Mutating a nanobody against a CopY family transcriptional regulator

Target, a CopY family transcriptional regulator from Eubacteriales: MGNNDNIKRLPDAELEIMKELWAAGEPLTRPQLEQRLARKSWTSTTLLALLARLESKGFVSRQKQGKGYLYAAAVTRQEYLPVESRSALGRMFGGSARNLVAALAETHALSDTDIDELAAYLEQLRRKG

Starting nanobody, numbered sequentially rather than by an antibody scheme: QVQLVESGGGLVQAGGSLRLSCAASGLTISTYTLGWFRQAPGKEREFVAAIYRKGLTLYADSVKGRFTISRDNSKNTQYLQMNSLKPEDTAVYYCAASETAASDIESRYKYWGQGTQVTVSS

Modelled complex:
Amino acid sequence: MGNNDNIKRLPDAELEIMKELWAAGEPLTRPQLEQRLARKSWTSTTLLALLARLESKGFVSRQKQGKGYLYAAAVTRQEYLPVESRSALGRMFGGSARNLVAALAETHALSDTDIDELAAYLEQLRRKG
Amino acid sequence: QVQLVESGGGLVQAGGSLRLSCAASGLTISTYTLGWFRQAPGKEREFVAAIYRKGLTLYADSVKGRFTISRDNSKNTQYLQMNSLKPEDTAVYYCAASETAASDIESRYKYWGQGTQVTVSS
């Protein structure tokens, strides 16, 4: 899993599991995952099916410990984020980064600090080529 | 330049103990999953132990109860305490660091040490 071009966008349910695994920073048991995802009201069978799909896609590693299993993210959040970002930009903003920023600005989702940080980063990118 | 350097290997009699160290430079170990692997002659490299960012540890069944992984973030060093050693523990031991919590997936470890030989005589 070193090549980000091989990483595919996940259905929402699978992404919810990945978000919990990334936040944990360590492997979790199925009961621990169930507790973290309690708002979803998924059955154990549903959670196990989603984990199996994630395992088959290479996103989750199942590790045996004693009589049970631990589940861990095998793809980092940083490796996955470009996939989501490209999809959102293309689907909702016609590939226009300006339109994305404009939409955020209209909803007051960009603080003055955010604007300063973005401007500085864009200047760095321009100077590095 | 990231570098992991193992030390503390050697020859020991069965039932004895060794403590392996793995000093890191060029990375901050507190943000990584840290692991140990070993490879006996003619065998595939196998998972031994891992310690995660939040302190949870995981061990291969063959070493559970005998080996203890730990780290000292202030010294940027991880350790493997090996007690009650058996001849079947004879191997080259490698430390490694991963950005993921998938500690048993060898390909997810980005940085590796050169290995240190541990030989357990009967």

All structures and binding effects here are computed, not measured, and may be mistaken.

1. Q: Is the A101R variant predicted to be a better binder than the baseline, the starting nanobody?
A: No, it is predicted to be a far poorer binder. A101, in the nanobody's CDR3, rests against the target's loop residues E26 and P27. With arginine, no reliable binding mode emerges. A positive charge might seem to suit E26, but the long side chain probably lacks room where a methyl group fits.

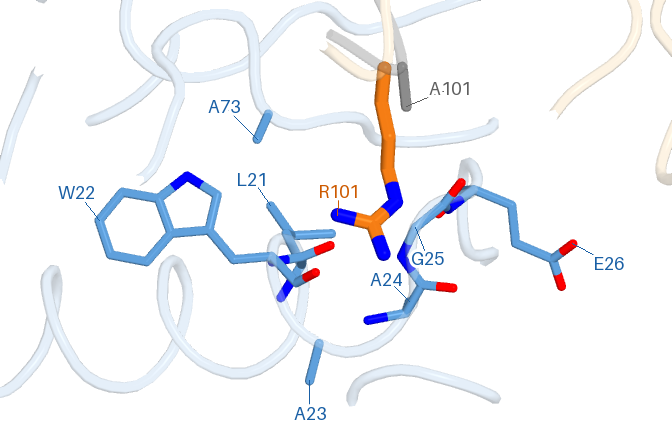
A101R laid onto the baseline's pose near target G25 and E26, with the old side chain gray, the new one orange and the target's residues blue. Each close-up shows one of several predicted models, with close polar atoms joined by dashes; the text counts only contacts that most of the models share.

2. Q: L58F would impair predicted recognition of the target. True?
A: Not true; predicted recognition stays about steady. In CDR2, leucine and phenylalanine both lie against the target's strand residues Q63 and Q65, so the ring finds no new partner. The nanobody's D104 also loses its hydrogen bond to target S61, at no evident net cost. The baseline keeps L58.

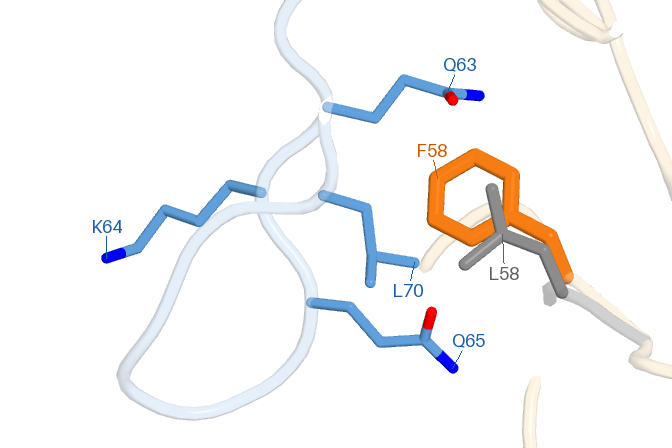
L58F with target Q63, Q65 and L70.

3. Q: Tighter or looser predicted binding after A101F?
A: Much looser. Alanine's snug contact with target E26 and P27 gives way to a complex that cannot be placed with confidence. Since a charged and an aromatic replacement both fare badly, size is the likely problem, and A101 stays.

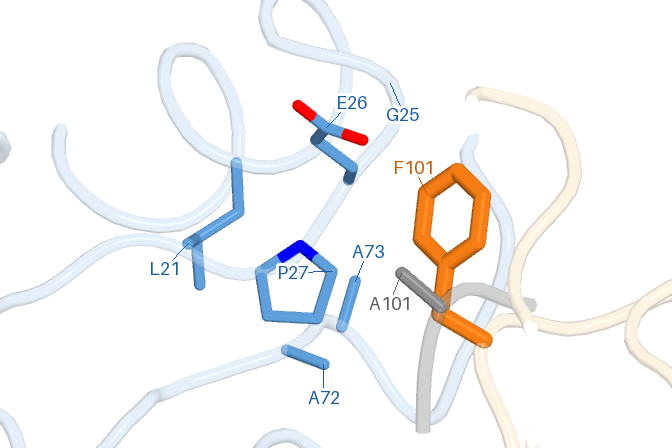
A101F with target G25, E26 and P27.

4. Q: Does A102P give a better binder than the baseline in the prediction?
A: No, it gives a far poorer one. A102 in CDR3 sits against A74 in a target loop, and the proline variant has no dependable placement. Proline restricts the backbone and removes its amide hydrogen, which may disturb the shape of CDR3.

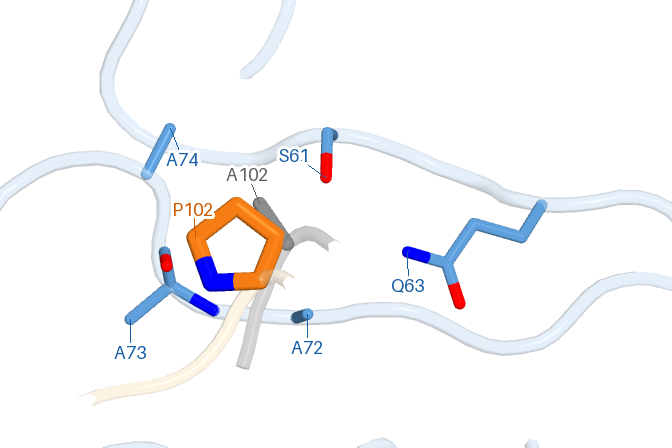
A102P with target A72, A73 and A74.

5. Q: True or false: R108F would weaken modelled recognition of the target.
A: True, modelled recognition is severely impaired. R108 in CDR3 donates a hydrogen bond to the backbone of target A74 and forms a salt bridge with E79 on a target helix. Phenylalanine can do neither, and its binding geometry is uncertain. The lost bonds, the rigid ring or both could be responsible.

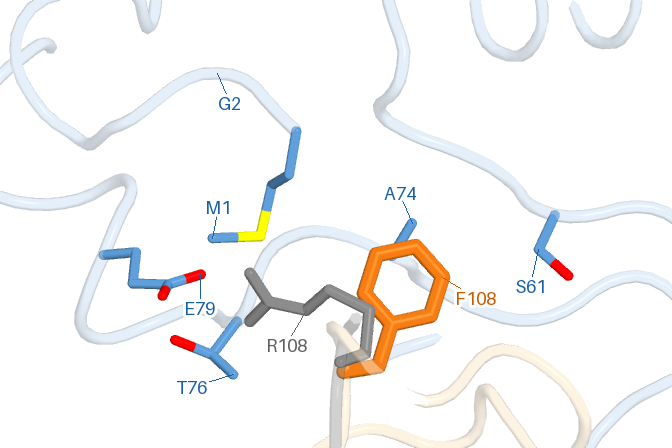
R108F with target A74, T76 and E79.

6. Q: Is binding expected to be tighter or looser with D104Y?
A: Looser. D104 in CDR3 hydrogen-bonds to the target's strand residues S61 and Q63 and also leans on Q63. The tyrosine variant settles into no trustworthy arrangement, so its contacts cannot be read. It may give up aspartate's interactions without gaining enough in return.

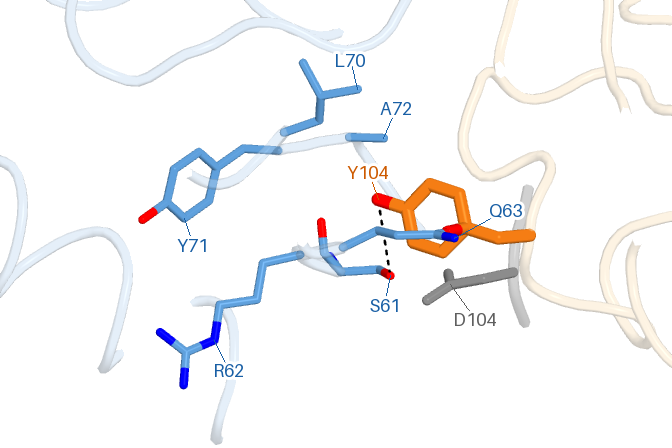
D104Y with target S61, R62 and Q63.

7. Q: Would the R53Y version be a better predicted binder than the baseline?
A: No, it is predicted to be much poorer. R53 in CDR2 only grazes G25 in a target loop, yet with tyrosine the docking becomes unreliable. So slight a contact does not explain the drop; perhaps the ring is hard to accommodate here.

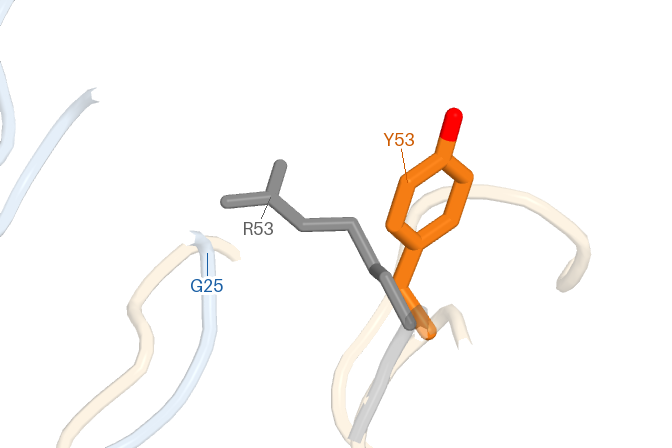
R53Y laid onto the baseline's pose beside target G25.

8. Q: K54M is expected to impair recognition of the target. Is that so?
A: Yes, predicted recognition is badly impaired. K54 in CDR2 hydrogen-bonds to the backbone of target A24 and lies along E26, though it is also near the like-charged R36. Methionine removes that potential repulsion but cannot donate the hydrogen bond, and no convincing complex results. The bond may matter more than the unfavorable charge.

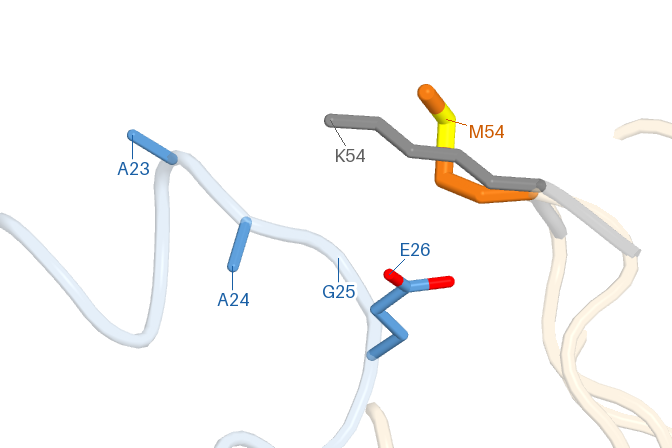
K54M laid onto the baseline's pose near target A24, G25 and E26.

9. Q: Does L56S tighten or loosen the modelled binding?
A: It tightens the modelled binding. L56 in CDR2 merely brushes target E26 and P27, whereas serine forms a hydrogen bond with E26. A small hydroxyl group plausibly suits this acidic neighbor better than a hydrophobic side chain making little contact. The L56S variant becomes the baseline.

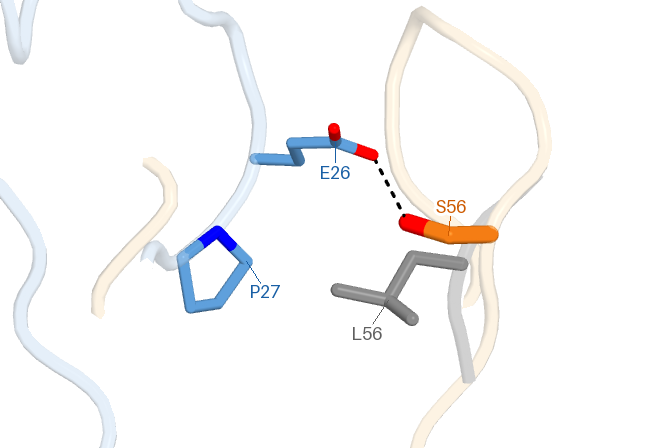
L56S with target E26 and P27.

10. Q: Is the E99W variant a better binder than the baseline, as computed?
A: No, it is computed to be far poorer. E99 in CDR3 has only a glancing contact with T76 in a target loop, and the tryptophan variant cannot be positioned reliably. The contacts offer little explanation, although the bulky ring could disturb CDR3 itself.

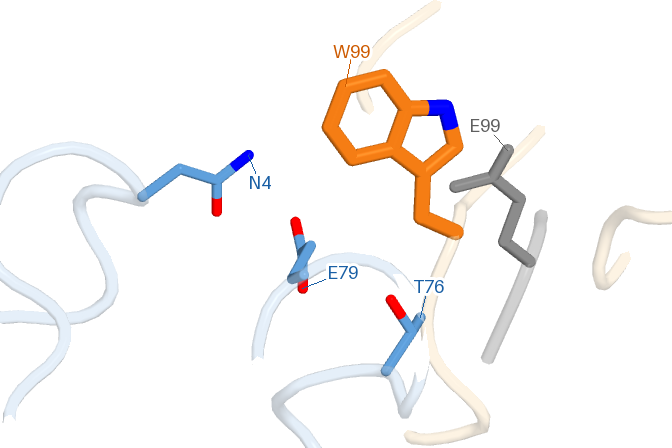
E99W with target T76 and E79.

11. Q: D104W would harm predicted recognition of the target. True?
A: Not true; predicted recognition improves greatly. In the current baseline, the nanobody's D104 simply rests on target Q63. Tryptophan spreads across the target's P27, S61, R62, Q63, L70 and A72 and hydrogen-bonds to S61. The nanobody's L58 gains contact with target L70, while its T100 and A102 lose contact with target A74 and its A101 with target P27. The broad indole probably covers this strand surface well enough to outweigh those losses. Being aromatic seems insufficient, given D104Y, though that variant also lacks L56S. The baseline is now L56S+D104W.

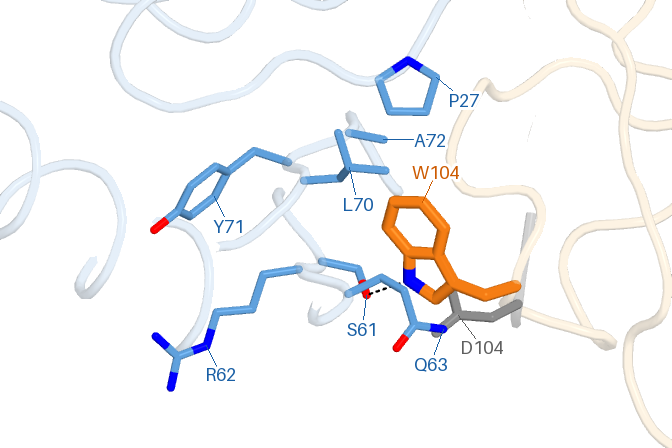
D104W with target P27, S61, R62, Q63, L70 and A72.

12. Q: Tighter or looser binding in the model after R108Y?
A: Far looser. Tyrosine touches target A74 but loses arginine's hydrogen bond to that backbone and its salt bridge to target E79. The nanobody's I105 also leaves target S61, and a new hydrogen bond from its K54 to the backbone of target A23 does not make up the difference. As with R108F, a rigid ring may fit poorly here. R108 stays.

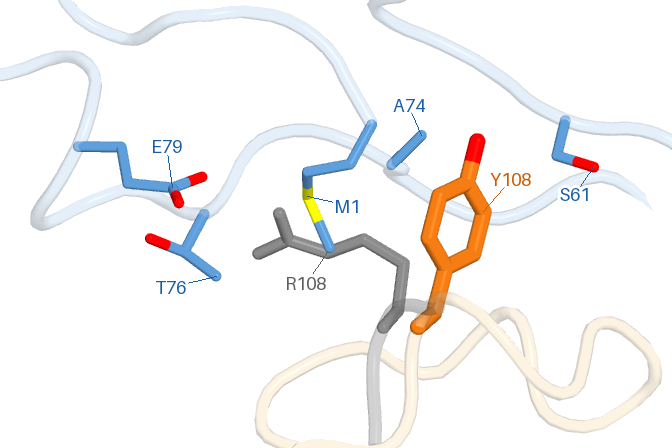
R108Y with target S61, A74 and E79.

13. Q: Is the nanobody with R53L predicted to bind better than the baseline?
A: No, the two are predicted to be on par. In this baseline, the nanobody's R53 hydrogen-bonds to the backbone of target W22; leucine loses that bond and just skims target G25. The bond therefore appears dispensable. Leucine may fit more easily than tyrosine, although R53Y comes from a different baseline. R53 is retained.

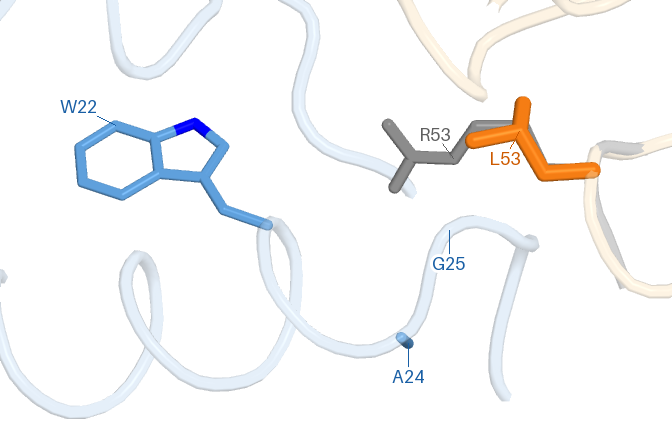
R53L with target W22 and G25.

14. Q: True or false: R108L would impair computed recognition of the target.
A: False; computed recognition holds roughly steady. Leucine gives up the hydrogen bond to target A74 and the salt bridge to E79, and nestles against the target's M1 and A74 instead. Losing those polar bonds thus cannot alone explain R108F and R108Y. Ring shape is a likelier cause, and leucine's nonpolar contacts may offset what it loses. The baseline keeps R108.

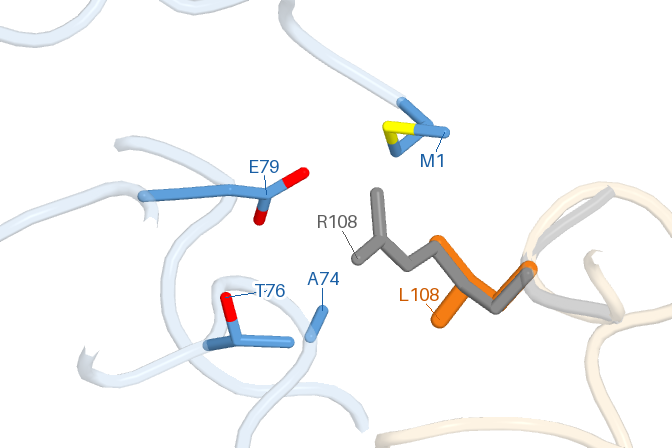
R108L with target M1, A74 and E79.

15. Q: Is predicted binding tighter or looser after K54R?
A: Neither, really. Arginine preserves the hydrogen bond to the backbone of target A24, adds one to the backbone of A23, and remains near the like-charged R36. The extra bond brings no clear gain. Together with K54M, this suggests that the position needs a positively charged donor, with either lysine or arginine serving. K54 stays.

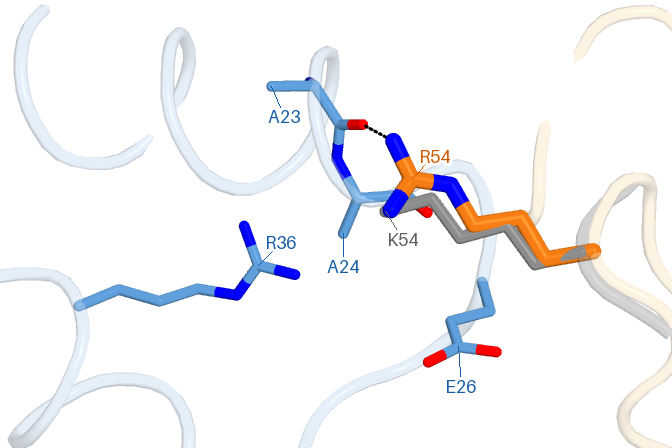
K54R with target A23, A24 and R36.

The best design overall is L56S+D104W, which has a confidently modelled interface and is predicted to bind far better than the starting nanobody.

Final sequence: QVQLVESGGGLVQAGGSLRLSCAASGLTISTYTLGWFRQAPGKEREFVAAIYRKGSTLYADSVKGRFTISRDNSKNTQYLQMNSLKPEDTAVYYCAASETAASWIESRYKYWGQGTQVTVSS

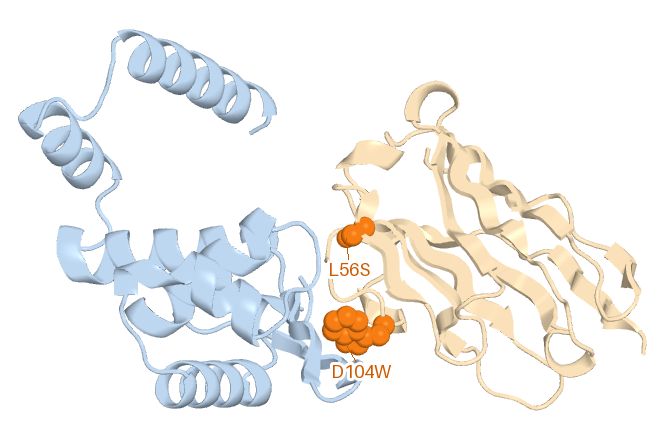
The whole final complex, with the target pale blue, the nanobody pale orange and the side chains that differ from the start shown as orange spheres.

For this target, the predictions favor a binder that pairs broad CDR3 contact on the strands with CDR2 hydrogen bonds around the loop containing E26. The largest gain comes from tryptophan at nanobody position 104, which covers the target surface around S61, Q63, L70 and A72, flanked by the nanobody's I105 and L58. Phenylalanine at 58, tried only in the starting design, offers no advantage.

At the target loop, the predictions favor serine at nanobody position 56 to bond with E26, and lysine or arginine at 54 to reach the backbone of A24. The nanobody's Y52, never mutated here, lies against target E26 and P27. Alanine is preferred at nanobody positions 101 and 102, while 53 and 108 accept either arginine or leucine.

The nanobody mutations to avoid, on these predictions, are large side chains at 101, proline at 102, methionine at 54, tryptophan at 99, tyrosine at 53 or 104, and phenylalanine or tyrosine at 108.